# Side-chain substitutions in a minibinder against coiled-coil domain-containing protein 25

Target, coiled-coil domain-containing protein 25: MNKRLPVSWQSVCRSVISSTLSFFFFSSGLVLEIFRMVFYFLSNVVDPPMKLYMGLDKHENEELLRWGWPEDVWFHVDKMSSAHVYLRLPKGETIESIPATVLTDCAQLVKANSIQGNKANNIAVVYTPFENLKKTANMDVGQVGFHKQREVRVITVEKRLNEIVNRLNKTKQERQPDLRAEREERDAEERKDAKKKLKEQRDLEKEEERRRKEEEEKRSYSNLMREENMTSNQDAMEDEDDFI

Starting binder: MTKEQRELFMEFLRALKEYMKENGDEDKAWQFYQWFMRDVLGIDPFDDDNDDDHEEFLRFMSLQ

Predicted complex (target, then binder):
């Protein structure tokens, strides 16, 4: 579907405003009531594409920080205001294994979503695992620290690359997710997978033990047959279990 | 930008400036600017040819 062309201001305002959270007035200003929104993007430079997400504002960023996944990597423009961009890694991937092209997509996205950094050249973008983010009671809304500074990485972005930003924006989806429910489902699935893997490992260990006992019985029988062949007294070793 | 687009743009900036006086959320303001330019006016906010509009937005918001 083609993107909507501009229409009357009244139509535009209706498309922006949630009917549950705002009063609408046209001439005295757009009422930007508090509502929740998370933007989702796909870095399709790899297959399967990797998911990126960011919050609408500093209040949504607090909720994202509260309910982030252990697989998430946080990106932010260093020393200035910017979106908080999260890259959701597939299980088993680490911050060390991020493909260079995906890393570039993340850095470009967070730069483009910094009101002052968008046009700045040679800016530093910091990134670190979600679990390294530290939020204390005396920090302001939107402020984060780090547990271990040495786990914070930096990439320099020389300039905004519009081809990348536009490609990412074409994948953009706007949602109001239940962040807590999603994290709880992720955690439940992780526990379920861990139980399944533990059961599979126990089953394999039982099968290996059975095979070792079978091989040991075969060697014992083979050794007894060699000893029997060395002396005539071994005729009694003919076993009744040697059926067909 | 057409005359009608310019009128909408100035009304949008006026509304956004009122929002900033009371709430001050730069991240939200920047997201609404991007949305307005792209979805309402059909103008790419990241096209270098439109840098003047972007700079006007920043000046109007007192975010220089």

All structures and effects described here are computed predictions, and none has been confirmed by experiment.

## D to G at position 25, L to V at position 58

Changing the binder's loop residue D25 and helix 3 residue L58 sharply decreases predicted affinity, so the starting design remains the reference, the best design so far. D25 lies against target D57, despite their like charges, and hydrogen-bonds to the backbone of target K58. Glycine does neither, and the shorter V58 only grazes target I115. The binder shifts, and its E26 and F57 also leave I115. Either substitution could be responsible.

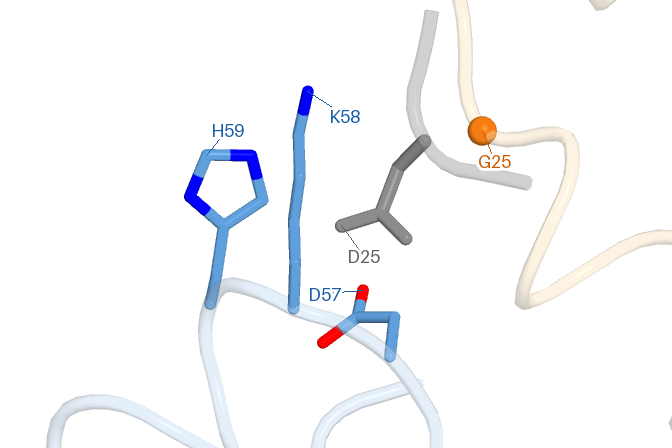
D to G at position 25 near target D57, K58 and H59, with the old side chain gray, the new one orange and target residues blue. Dashes in these pictures mark polar contacts in a single prediction; the text goes by what most predictions agree on, which may be fewer bonds.

## L to K at position 41, F to Y at position 57

With lysine in helix 2 and tyrosine in helix 3, the modelled interaction gets much weaker, and the mutant is dropped. Position 41 has no lasting target contact in either form, and Y57 rests on target I115 just as F57 does. The contacts leave the loss unexplained.

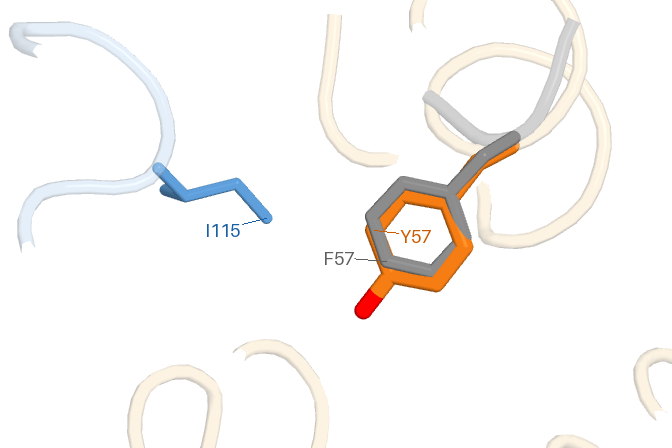
F to Y at position 57, beside target I115.

## Y to I at position 19, D to N at position 39

These substitutions in helices 1 and 2 leave predicted affinity essentially unchanged, and neither is kept. Binder Y19 packs against target L32, whereas I19 meets target F23, exchanging one nonpolar partner for another. Position 39 makes no stable target contact, charged or neutral.

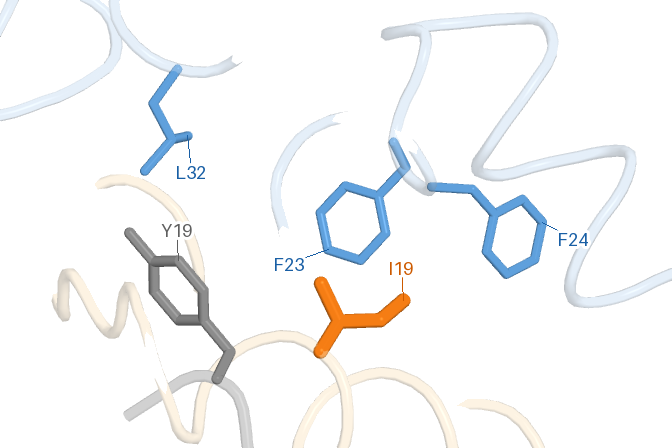
Y to I at position 19, with target F23, F24 and L32.

## E to Y at position 26, F to N at position 46

Predicted affinity falls steeply when E26 in helix 2 and F46 in the following loop are replaced, and the reference stands. Binder E26 touches target I115. F46 nestles among target A112, N118, R160 and V165, while its backbone hydrogen-bonds to R160 and N162. A small polar asparagine would plausibly fill that site poorly, but the mutant cannot be placed reliably, and the bulky Y26 may also contribute.

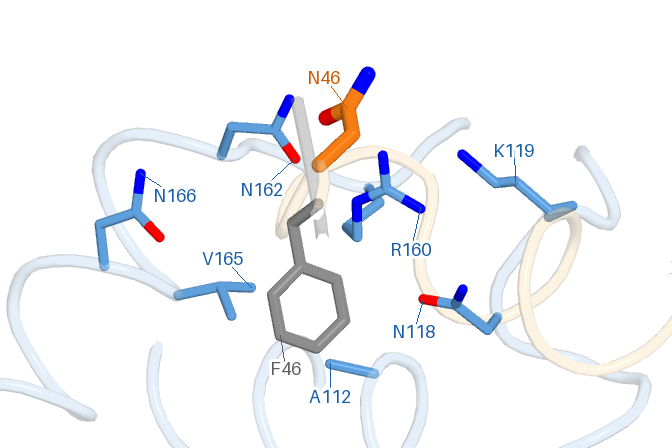
F to N at position 46, overlaid on the reference pose near target A112, N118, R160, N162 and V165.

## D to N at position 25, L to M at position 63

Substituting the binder's loop aspartate and its penultimate leucine makes the modelled interaction far weaker, so both are left as they were. N25 removes the like-charge pairing and hydrogen-bonds to target D57, but the bond to the target K58 backbone disappears. In the shifted pose, M63 also loses the leucine's packing on target I115 and backbone hydrogen bond to Q116. Both mutants at position 25 lack the K58 bond, which suggests it matters, although each carries a second change.

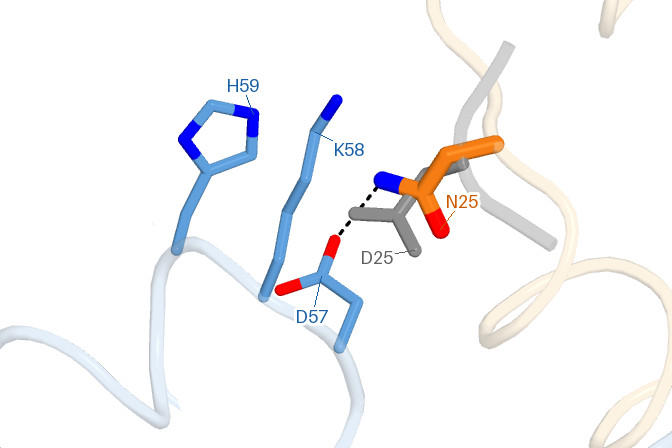
D to N at position 25, with target D57, K58 and H59.

## W to Y at position 35

A smaller aromatic residue in helix 2 has no clear effect on predicted affinity, and tryptophan stays. Binder W35 has no consistent partner in the reference, while Y35 reaches target V16 as the pose moves. An added contact need not bring a net gain.

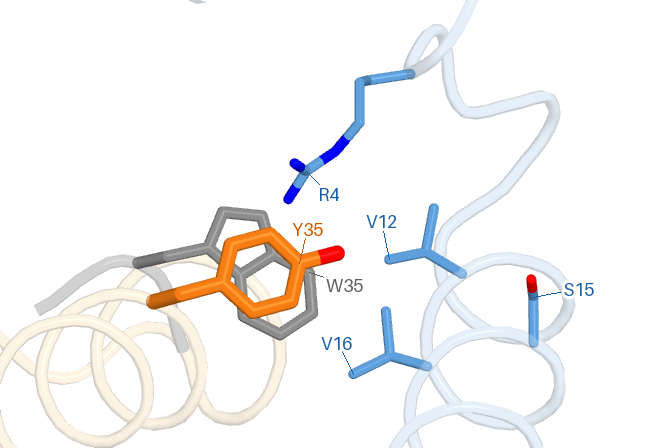
W to Y at position 35, near target R4, V12, S15 and V16.

## R to Q at position 38, D to L at position 44

Removing these charges from helix 2 and the next loop greatly decreases predicted affinity, and the mutant is set aside. Binder R38 sits near the similarly charged target K172, and D44 only brushes target N166. These marginal contacts do not account for the loss, and the mutant has no dependable pose to examine.

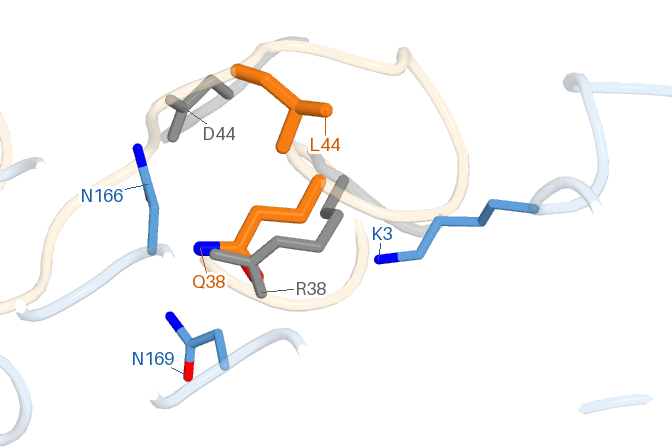
R to Q at position 38 and D to L at position 44, overlaid on the reference pose with target K3, N166 and N169.

## E to A at position 26, R to M at position 38

The modelled interaction holds about level with these helix 2 substitutions, which are not retained. As the binder shifts, A26 keeps little of the glutamate's contact with target I115, and M38 removes the positive charge near target K172 without finding a partner. Neither original side chain seems essential. That casts suspicion on N46 and L44 in the earlier pairs, though different replacements at 26 and 38 cannot settle the matter.

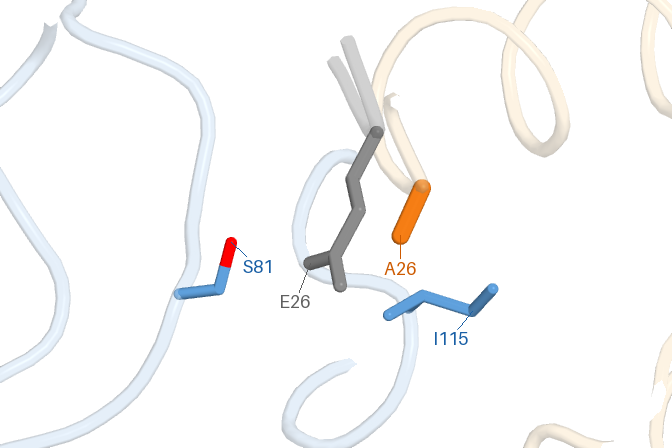
E to A at position 26, beside target S81 and I115.

## W to L at position 30, H to N at position 54

Shrinking these residues in helices 2 and 3 weakens the modelled interaction severely, leaving the reference in place. Binder W30 packs against target N113, I115 and N118 and hydrogen-bonds to the A112 backbone, while H54 leans on target K119. Leucine has neither the broad ring nor the NH donor of tryptophan, a likely cost. However, the mutant's placement is uncertain, and the two effects cannot be separated.

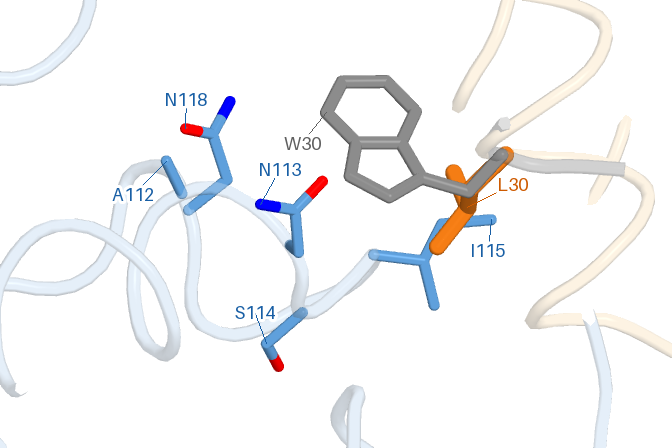
W to L at position 30, overlaid on the reference pose beside target residues A112 to I115 and N118.

## E to D at position 55

Shortening this acidic side chain in helix 3 increases predicted affinity, and the mutant becomes the reference. Binder E55 has no regular target partner, but D55 packs against target K119 and forms a salt bridge with it. Nearby, binder H54 gains packing and a hydrogen bond with target N118, and binder D48 a hydrogen bond with target N162. Since the charge is the same, the benefit probably comes from a shorter, less flexible side chain holding its carboxylate in a better place.

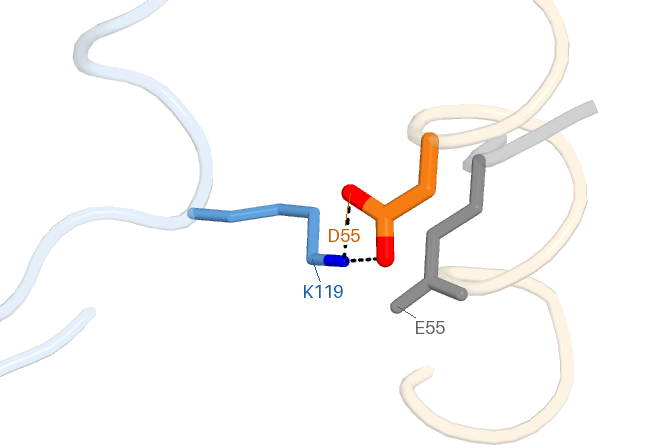
E to D at position 55, beside target K119.

## D to V at position 27, K to L at position 28

With nonpolar residues near the start of helix 2, the modelled interaction gets stronger, and both join D55 in the new reference. Binder D27 only skims the target in the preceding design, whereas V27 packs on target D57. L28 gives up the lysine's salt bridge to D57, but still packs there and on target L56, and adds target W9.

Binder F12 and Y19 also gain contacts with target I17 and F26, while a few others lapse, including the backbone bond from binder F46 to target R160. Better nonpolar packing appears to outweigh these losses, although neither substitution can be credited alone.

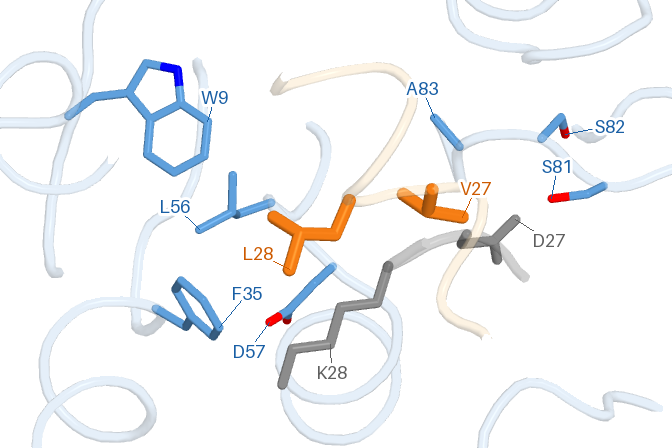
K to L at position 28 and D to V at position 27, with target W9, L56, D57 and S81 among the residues drawn.

## E to R at position 18, D to H at position 55

Predicted affinity decreases when these acidic residues in helices 1 and 3 are replaced, so the mutant is not adopted. Position 18 makes no sustained target contact either way. H55 loses the aspartate's packing and salt bridge with target K119, and binder D48 pairs with that lysine while losing its bond to target N162. Position 55 is the likelier cause, as histidine offers no negative charge.

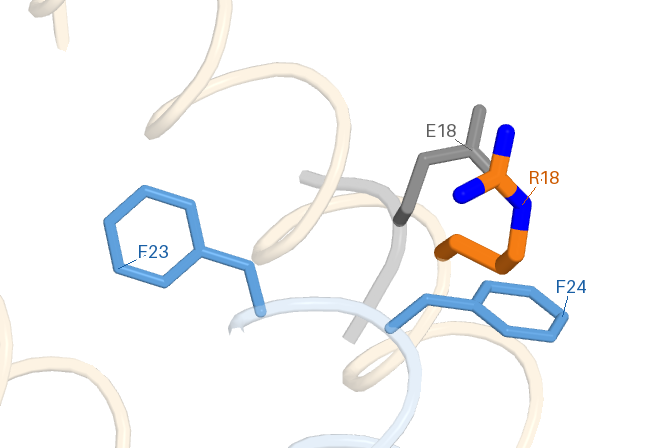
E to R at position 18, near target F23 and F24.

## A to E at position 15, A to I at position 29

Enlarging these alanines in helices 1 and 2 makes little difference to predicted affinity, and the reference is unchanged. Binder A15 and A29 hardly reach the target, whereas E15 packs on target F25 and I29 on target I115. The pose shifts, however, and binder F12, Y19 and L28 leave target I17, F26 and W9, respectively. Gains and losses seem to cancel.

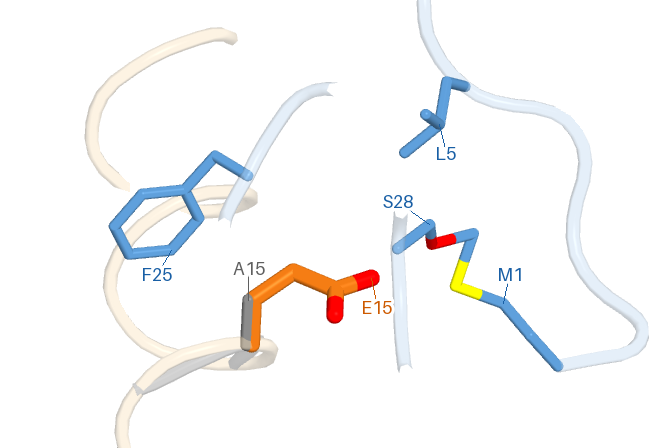
A to E at position 15, with the previous binder overlaid on the new pose near target M1, L5, F25 and S28.

## E to R at position 18, F to I at position 32

Combining arginine in helix 1 with isoleucine in helix 2 gives a modelled interaction of similar strength, and neither is carried forward. R18 again finds no partner. Binder F32 contacts target W9, C13, V16 and F26, while I32 meets F24 instead, so this nonpolar surface appears adaptable. Tolerance of R18 here also points to H55 as the cause of the earlier decrease.

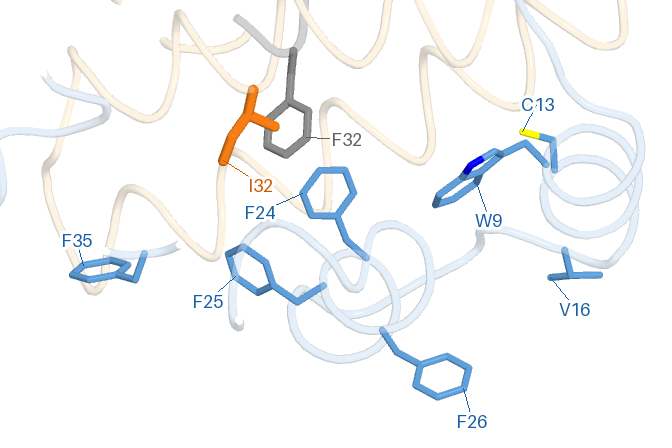
F to I at position 32, with target W9, C13, V16, F24 and F26 among the surrounding residues.

## A to E at position 15

On its own, this helix 1 substitution leaves predicted affinity about the same, and alanine is retained. Binder A15 grazes target F23, while E15 lies against target F25. The same contacts are exchanged as when I29 is present, so E15 is enough to shift the pose and I29 appears to add little.

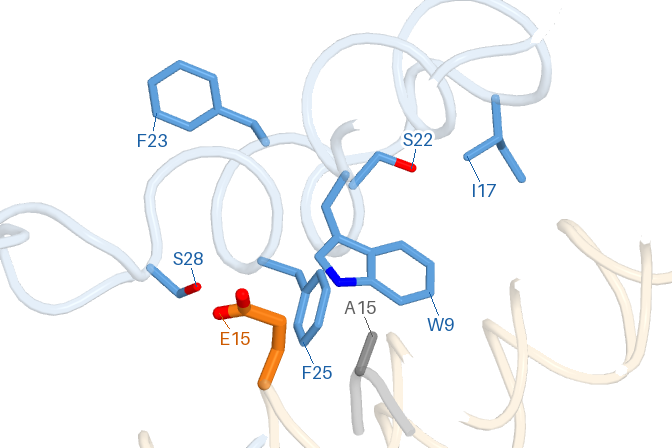
A to E at position 15, near target W9, I17, S22, F23, F25 and S28.

## Q to N at position 31

A shorter amide in helix 2 neither clearly strengthens nor weakens the modelled interaction, and the reference keeps glutamine. Both binder residues pack on target W9 and L56. Q31 hydrogen-bonds to target N113 and N31 to the L56 backbone, apparently an even trade.

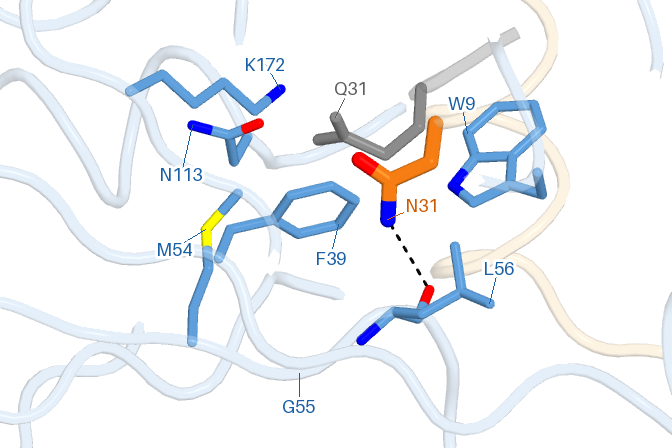
Q to N at position 31, with target W9, F39, L56 and N113 among its neighbors.

## The final design and the target's preferences

The best design carries D to V at position 27, K to L at position 28 and E to D at position 55. Its interface is modelled with confidence, and its predicted affinity is much higher than at the start.

Final binder: MTKEQRELFMEFLRALKEYMKENGDEVLAWQFYQWFMRDVLGIDPFDDDNDDDHDEFLRFMSLQ

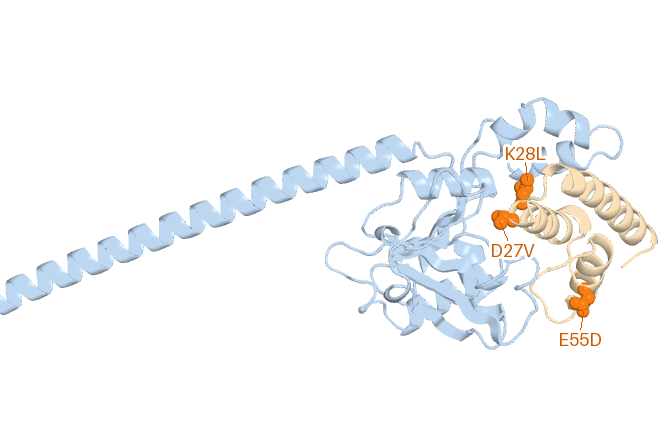
The final complex, with the target pale blue, the binder pale orange and the substituted side chains as orange spheres.

The predictions favor a binder with aromatic W30 and F46 against the target surface around A112 and N118, and nonpolar F57, L58 and L63 around target I115. They favor aspartate at binder position 55 for target K119, alongside H54, and the nonpolar pair V27 and L28 against target W9, L56 and D57. Binder D25 appears worth keeping for its bond to the target K58 backbone, despite the neighboring negative charge. Binder positions 15, 19, 32 and 35 tolerate the replacements tried, and position 31 accepts either amide.

The predictions argue against shrinking W30 or F46, disturbing the cluster around target I115, or removing the acids at binder positions 25 and 55. Those cautions are inferred from paired substitutions, as is the unexplained risk in replacing binder L41 or D44.